# Fitting a nanobody to the nucleosidase MtnN

A tyrosine juts from a helix of the target, with a phenylalanine beside it and several lysines elsewhere around the binding site. The target is 5'-methylthioadenosine/S-adenosylhomocysteine nucleosidase (MtnN) from Buchnera aphidicola subsp. Baizongia pistaciae, and the binder is a 122-residue nanobody. None of these binders was made or assayed: structures and binding effects alike are predictions.

Target sequence: MKKEIKKNYRIGIIAALQQEVQILFNKLKNYKINKISNITFYIGNIHNIHVVLAKSGVGKVFSGITCALLLQKYKVKFIINIGSAGSLNKNLKPGSIIIPTNVCYHDVNLTAFGYSIGQIKNCPKTFLSNTLMLKLTEKYLFENKIKYQKKLMISGDIFIDTCEKKSLLKKRFPKAIAVDMEAAAIAHVCYQFNIPILIIKSISDSSDINAADNFKYFINLASKNSSLVTINVLQTLFKNTKNILFDNNNRC

Starting nanobody: EVQLLESGGGEVQPGGSLRLSCAASGFTFSSYYMSWYRQAPGKQREWVSTITSGGSTNYAESVKGRFTISRDNAKNTLYLQMSSLRAEDTAVYYCATHYDLSSGEYYHFDYWGQGTLVTVKP

In silico complex, binder last:
């Protein structure tokens, strides 16, 4: 049974820090601001798409709460997580674009109970990004000759800033190319509510002894890059919605 | 065509100084963050220093206080002034750009220079 995609269809965009949301906030039209606790929501339009932009704060709990509020209070229909990430791949310089195919926790270990490292009980080994949104993002990136990587990203409540921590993560998660503190928690919430997610990150540091200093100097560049990809993904989504002829029969 | 051409490497005694240059062409140099990286034999390439488009500088802890990064936007040239050189500074030094989607010239991301060898005699 097909359902109509209504023109008030809402997209939730979530990032941890003001720098990570600022460019998208500057693009909002007819917006209002709501605060719930220390979480700020900006409700408006970007390219005629209804958007709820959220600054969540850092880490799994803040991002998880923010995501749940986006889904239940603001009734958003899919989530885009943006912002910065640390590199686990030596070929990823600050500013590089990452669109993870999947994410998992790096600070969860239930292997004593037969689960894979990073796997939560009653959850998949990794949480998947939405395939259609990945393809739309890749189309934009390809048409503009923007290089990117799509692989596993891992999340935990630890800023990775030593060679020892980085090496341990690379050993435990050899397919992971990047690390952040939010994406797996947001994807986990989306999994529980059966909501599609897209993750767009840009590298701010190399997850080594210099990571904190690099983050300070590259956070604005990484935030700009992740935001500009997101803005153009929204434009592509708006065009595809019109071209696919969204009547009373929605895509599943 | 994007080009990054490093020069100024050579052999130096411990405690000595060298100045590296990177001539850039084929993109709007002044709009980009620029960095130096280095790779010692058998080691992974590591970050050394960055200068932003606005001129703010940042250094790896291992070189802080000994190296100075600078840029001349009129000459499209990046510099690294190295002093108090040590044996562990021996490496091939590379200049690099960082991706900036606001510039409109974002296909420069994977360019590295050919590198310039710095050897600090034991």
């Amino acid at each position: 049974m097909k359902k109509e995609i209504k023109k008030n269809y809402r997209i939730g965009i979530i990032a941890a820090l003001q720098q990570e949301v600022q460019i998208l906030f500057n693009k909002l039209k007819n917006y209002k601001i709501n605060k719930i606790s220390n979480i700020t929501f900006y409700i408006g339009n970007i390219h005629n798409i209804h958007v709820v932009l959220a600054k969540s704060g850092v880490g799994k709990v803040f991002s998880g709460i923010t995501c749940a509020l986006l889904l239940q209070k603001y009734k958003v229909k899919f989530i885009i997580n943006i912002g910065s990430a640390g590199s686990l791949n030596k070929n990823l310089k600050p500013g590089s674009i990452i669109i993870p195919t999947n994410v998992c926790y790096h600070d969860v270990n239930l292997t004593a109970f037969g689960y894979s490292i990073g796997q939560i009980k009653n959850c998949p080994k990794t949480f998947l990004s939405n395939t259609l949104m990945l393809k739309l993002t890749e189309k934009y990136l390809f048409e503009n000759k923007i290089k990117y990587q799509k692989k596993l990203m891992i999340s935990g409540d630890i800023f990775i800033d030593t060679c020892e921590k980085k090496s341990l993560l690379k050993k435990r998660f050899p397919k992971a190319i990047a690390v952040d503190m939010e994406a797996a928690a947001i994807a986990h919430v989306c999994y529980q509510f059966n909501i599609p997610i897209l993750i767009i990150k840009s590298i701010s540091d190399s997850s080594d002894i210099n990571a904190a200093d690099n983050f300070k100097y590259f956070i604005n560049l990484a935030s700009k890059n992740s935001s500009l990809v997101t803005i153009n993904v929204l434009q592509t989504l708006f065009k595809n919605t019109k071209n696919i002829l969204f009547d009373n029969n929605n895509r599943c | 065509e994007v080009q990054l051409l490093e020069s100024g490497g050579g052999e130096v005694q411990p405690g000595g100084s060298l100045r590296l240059s990177c001539a850039a062409s084929g993109f709007t140099f002044s709009s980009y963050y620029m960095s130096w990286y280095r790779q010692a034999p058998g080691k992974q390439r590591e970050w050394v220093s960055t200068i932003t488009s606005g001129g703010s500088t940042n250094y790896a802890e291992s070189v802080k206080g000994r190296f100075t990064i600078s840029r001349d936007n009129a000459k499209n040239t990046l510099y690294l002034q190295m002093s108090s050189l040590r044996a562990e500074d021996t490496a091939v030094y590379y200049c690099a750009t960082h991706y900036d989607l606001s510039s409109g010239e974002y296909y420069h991301f994977d360019y590295w220079g050919q590198g310039t060898l710095v050897t600090v005699k034991p």

Numbering runs sequentially along each chain, without an antibody scheme. In the starting model, the binder's CDR1 and CDR2 loops meet that aromatic pair, target Y217 and F218. CDR3 reaches target K93, K147 and K224, along with the nonpolar I146 and L228. Each design is compared with the baseline, the best sequence so far.

## Design 1: H108Y, F109M, Y111V

The calculation is indifferent to the CDR3 swaps H108Y, F109M and Y111V. Positions 108 and 109 make no lasting contact before or after, and position 111 still only grazes target K93. Binder A96 gains contact with that lysine, to no evident benefit. The starting sequence remains the baseline.

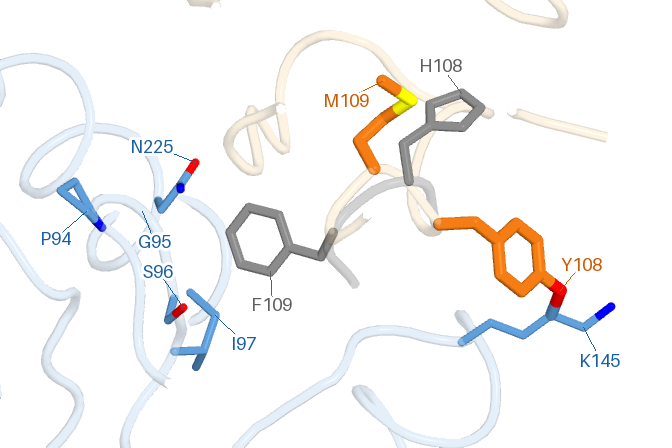
H108Y and F109M near target P94, G95 and K145, with old side chains in gray, new ones in orange and target residues in blue. These views use one predicted model apiece and draw its polar contacts as dashes; some don't hold up in repeat predictions, and the text doesn't count them.

## Design 2: T50V, T52Y, H108D

Combining T50V and T52Y in CDR2 with H108D in CDR3 is strongly disfavored. In the baseline, binder T50 rests against target F218, and binder T52 brushes target Y217. The variant cannot be placed reliably on the target, so there are no new contacts to interpret. A bulky tyrosine at 52 may crowd the helix, but no swap is isolated. All three are dropped.

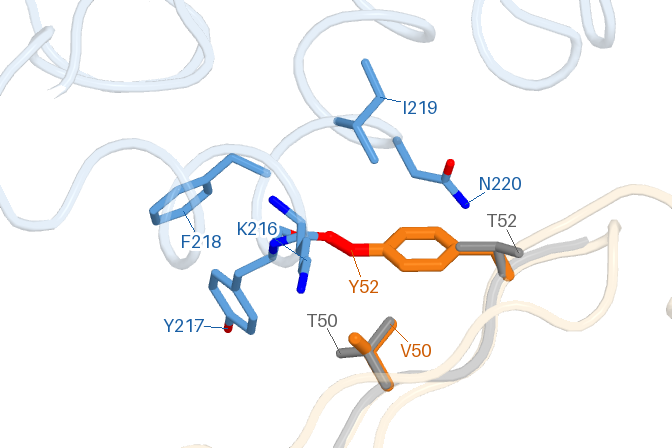
T52Y and T50V near target Y217 and F218, with the old binder superimposed on the new model.

## Design 3: T97A, H108D

The CDR3 pair T97A and H108D is favored by the calculation. Where histidine had no stable partner, D108 lies against target K147 and forms a salt bridge. A97 gives up a backbone hydrogen bond to target K93, and binder Y99 leaves target G95. The new charge pair is a plausible source of the gain, although the alanine may contribute. Both swaps enter the baseline.

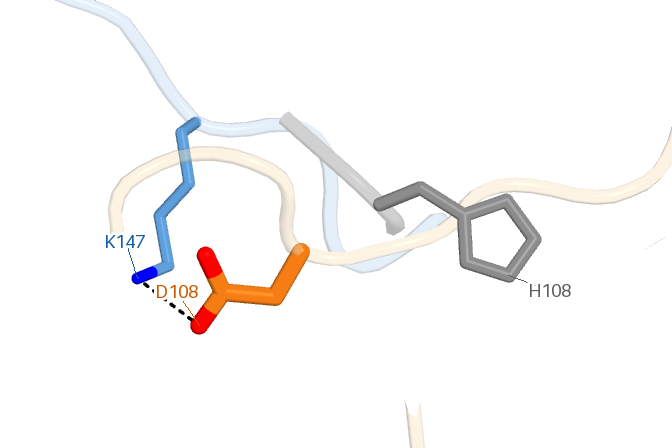
H108D beside target K147.

## Design 4: A97T, S102D

Swapping in A97T and S102D is slightly disfavored. T97 restores the backbone hydrogen bond to target K93. Farther along CDR3, S102 had hydrogen-bonded to target K224, whereas D102 touches target K224 and L228 with neither that bond nor a salt bridge. An acid placed near a lysine does not necessarily pair with it, which may explain the small cost. The baseline stands.

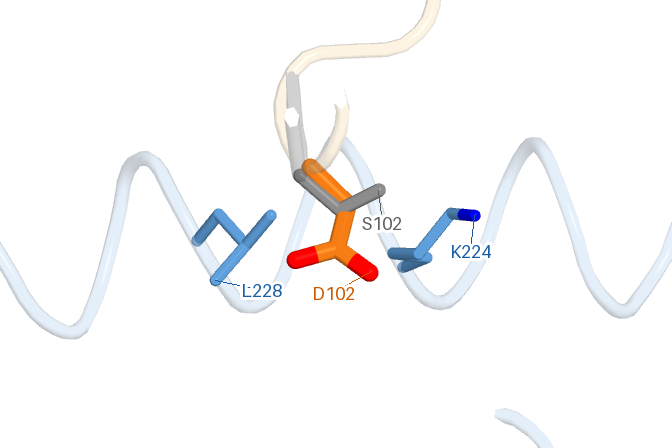
S102D with target K224 and L228.

## Design 5: T50V, A97S, E105D, F109Y

Together, T50V, A97S, E105D and F109Y leave the prediction about level. Y109 keeps the backbone hydrogen bond to target K93 and adds contacts with target L92, S96, K147 and Y148. Binder S97 also forms a backbone bond to K93, while position 105 stays out of the interface.

Meanwhile, V50 retains target F218 but loses Y217, and binder S102 and Y106 lose packing against target K224 and I146, respectively. Gains and losses may cancel, and nothing is carried forward.

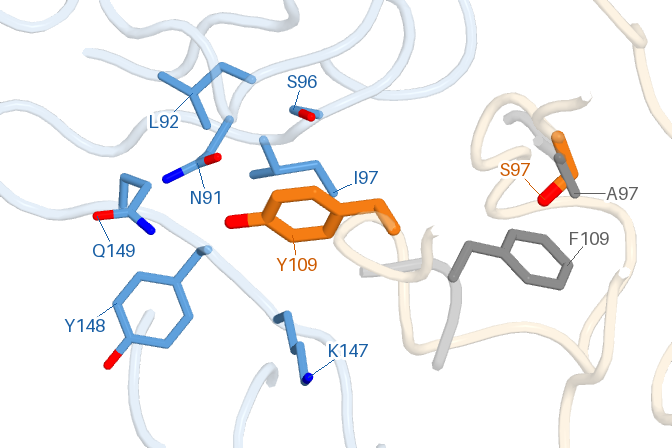
F109Y and A97S among target L92, S96, K147 and Y148.

## Design 6: T50V, A97T

The calculation neither favors nor disfavors T50V with A97T. Valine resembles threonine in shape but lacks its hydroxyl, and here it touches only target F218, where T50 also reached Y217. T97 regains the backbone hydrogen bond to target K93. The exchange brings no net advantage, so the baseline is unchanged.

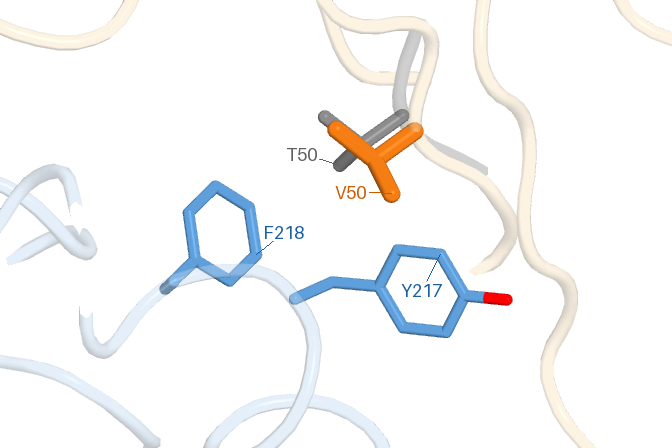
T50V beside target Y217 and F218.

## Design 7: A97T, D108L

A97T paired with D108L is heavily disfavored. Leucine cannot form the salt bridge to target K147 and finds no steady contact in its place. Position 97 still only skims target K93, and binder F109 loses its backbone bond to that lysine, although binder D110 gains a salt bridge to it. Since A97T was tolerated in Design 6, removing the acid at 108 is the likelier cause. Neither swap is kept.

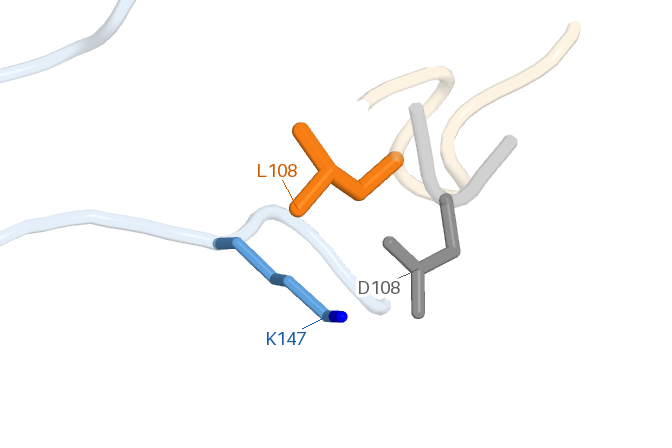
D108L near target K147.

## Design 8: T50V, T52S, S53T, Y106V, F109Y

The calculation favors the set T50V, T52S, S53T, Y106V and F109Y. In CDR2, V50 contacts both target Y217 and F218, S52 keeps a backbone hydrogen bond to Y217 while shedding its packing there, and position 53 remains free. Binder Y33 now also meets Y217.

In CDR3, V106 touches target K145, where tyrosine had touched N144 and I146. Y109 keeps its bond to target K93, settles against target S96 and K147, and hydrogen-bonds to the K147 backbone, a role suited to its added hydroxyl. Binder Y99 and L101 gain nonpolar contacts with target I146 and V229, respectively.

T50V and F109Y also appeared in the neutral Design 5, so any benefit from them seems to depend on context. All five swaps join the baseline.

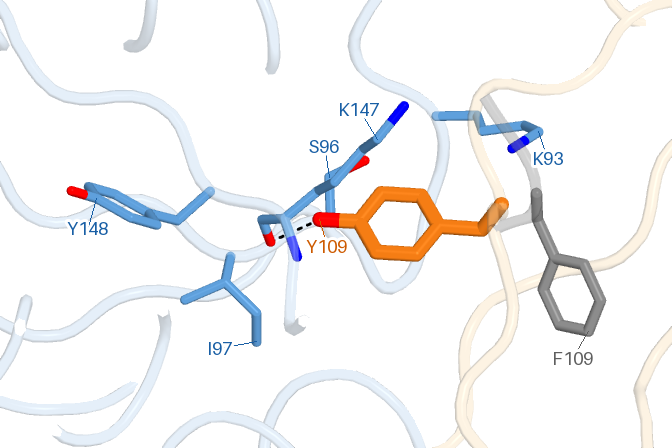
F109Y with target K93, S96, K147 and Y148.

## Design 9: T53S

Reverting one CDR2 position with T53S makes no appreciable difference to the calculation. Neither side chain holds a contact with the target, which suggests that S53T contributed little to Design 8. The baseline keeps T53.

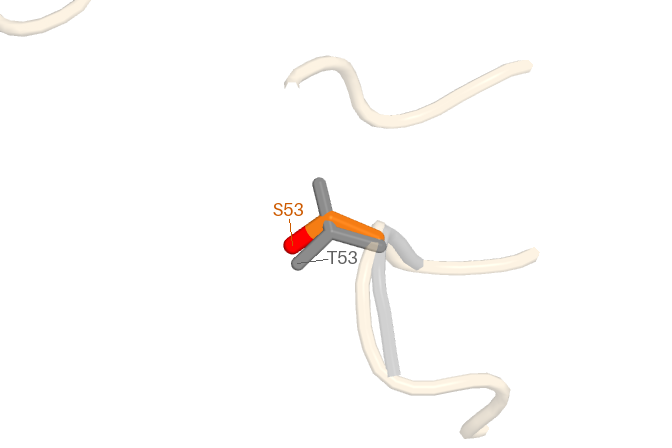
T53S, with no target residue close enough to be drawn.

## Design 10: A97T, D108E

With A97T and D108E, the design is disfavored. E108 preserves the salt bridge to target K147, and T97 makes a backbone bond to target K93. However, binder Y109 loses its hydrogen bonds to both lysines, and binder V106 shifts from target K145 to N144 and I146. The longer glutamate may keep the charge pair at the cost of displacing the loop, though threonine could share the blame. Both swaps are discarded.

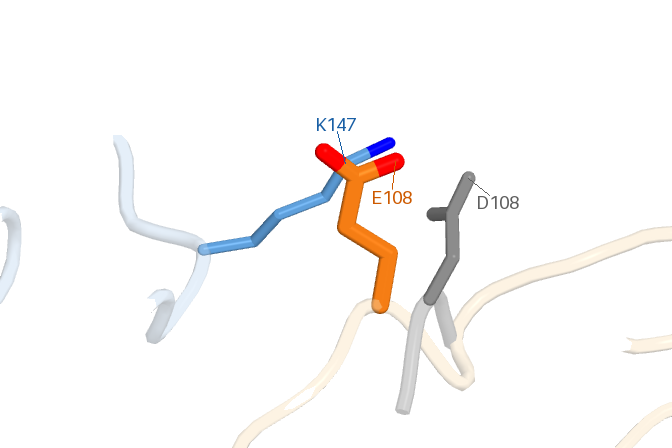
D108E beside target K147.

## Design 11: S56N, A97S

S56N and A97S are slightly favored by the calculation. In CDR2, N56 makes the same backbone hydrogen bond to target Y217 as serine did. S97 turns a glancing contact with target K93 into a backbone hydrogen bond, and binder D110 gains a salt bridge to that lysine. Binder S102 loses its bond to target K224, and binder D108 loses packing against target K147 while keeping the salt bridge. Closer engagement of K93 may just outweigh these losses. This becomes the baseline.

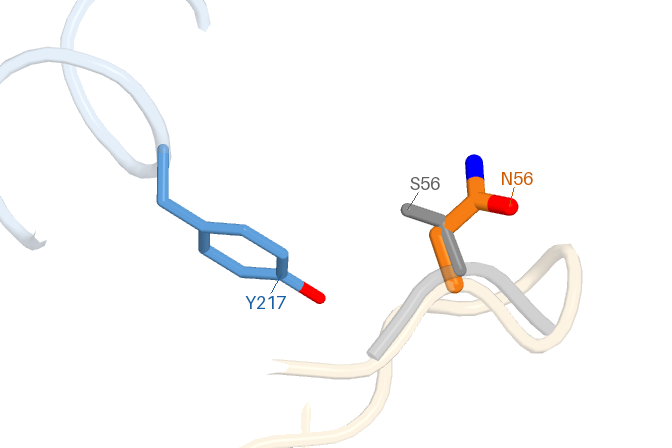
S56N beside target Y217.

## Design 12: N56M, D100S, D110Q

The calculation strongly disfavors N56M, D100S and D110Q together. In the baseline, N56 has a backbone bond to target Y217, while D100 and D110 form salt bridges with target K224 and K93, respectively. No trustworthy arrangement emerges for the variant. Removing two acids that face lysines is a reasonable explanation, but the methionine cannot be cleared. The baseline is retained.

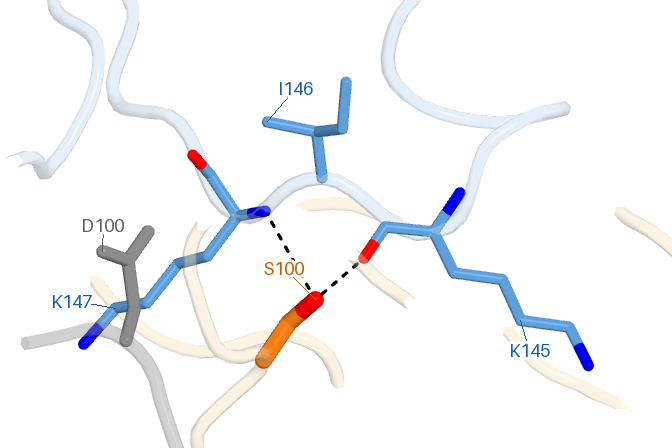
D100S with target K145, I146 and K147, the old binder overlaid on the new model.

## Design 13: T53S, A96T

The result for T53S with A96T is essentially a tie. Position 53 again has no partner. At the base of CDR3, T96 hydrogen-bonds to target K93, where alanine simply rested against it, but K93 loses its salt bridge with binder D110 and its contact with binder W112. The lysine appears merely to trade partners, and the swaps are not adopted.

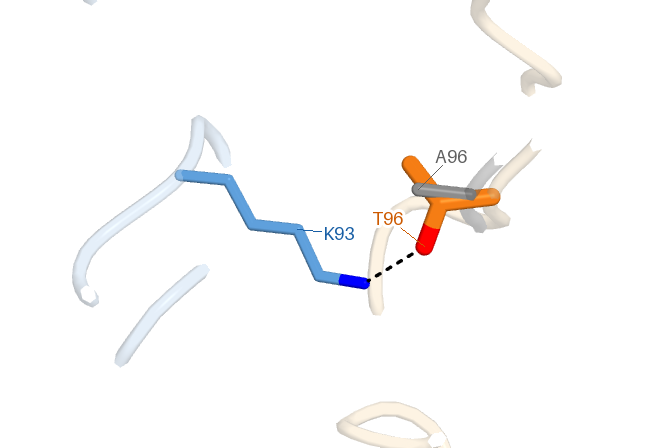
A96T beside target K93.

## Design 14: V50Y

On its own, V50Y is disfavored by the calculation. Like valine, tyrosine contacts target Y217 and F218. Yet Y217 loses its backbone hydrogen bonds with binder S52 and N56 and its contact with binder Y33, gaining only a bond with binder N58. The larger ring probably disturbs the fit of the surrounding loops. V50 stays.

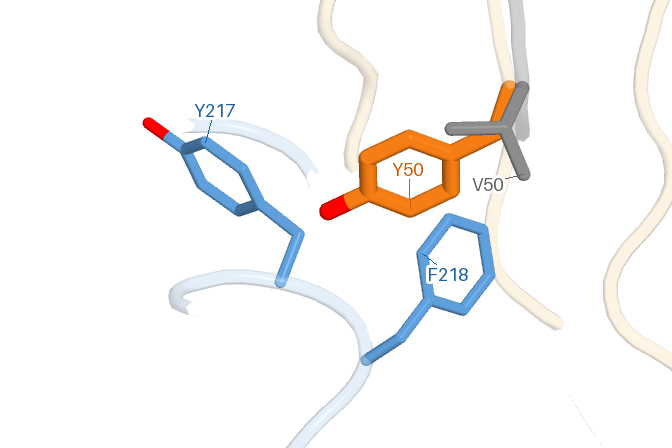
V50Y with target Y217 and F218.

## What the target wants from a binder

The best design overall is Design 11, which the calculation strongly favors over the start. It carries T50V, T52S, S53T, S56N, T97S, Y106V, H108D and F109Y, and its interface is modelled with confidence.

Final nanobody: EVQLLESGGGEVQPGGSLRLSCAASGFTFSSYYMSWYRQAPGKQREWVSVISTGGNTNYAESVKGRFTISRDNAKNTLYLQMSSLRAEDTAVYYCASHYDLSSGEVYDYDYWGQGTLVTVKP

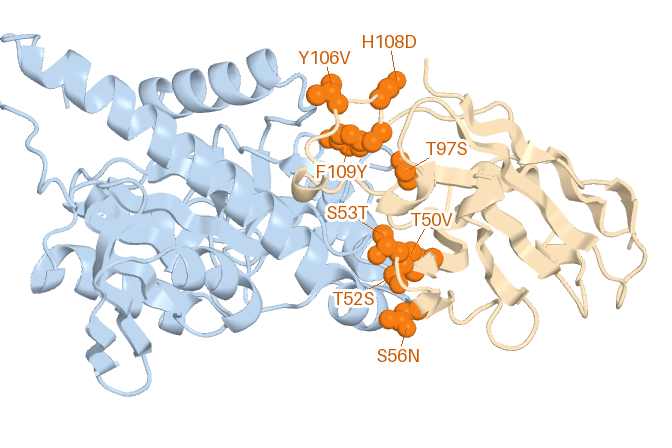
The final complex, with the target in pale blue, the binder in pale orange and side chains that differ from the start as orange spheres.

Around target Y217 and F218, the predictions favor compact binder residues: valine or threonine at 50 and serine or threonine at 52, alongside Y33. Binder H98, Y99 and L101, never varied here, supply rings and a nonpolar side chain for target P94, F218, I146, L228 and V229. Position 53 accepts serine or threonine equally.

Opposite the target's lysines, the favored designs place aspartates: binder D108 for K147, D100 for K224 and D110 for K93. They also have a small residue at 97, and the best has a tyrosine at 109 that links K93 with the K147 backbone. These preferences are inferred from combined swaps.

The predictions argue against tyrosine at 50 and, less directly, against bulk at 52, aspartate at 102, leucine or glutamate at 108, and removal of the acids at 100 and 110. A new contact offers little predicted benefit when neighboring residues must give up theirs.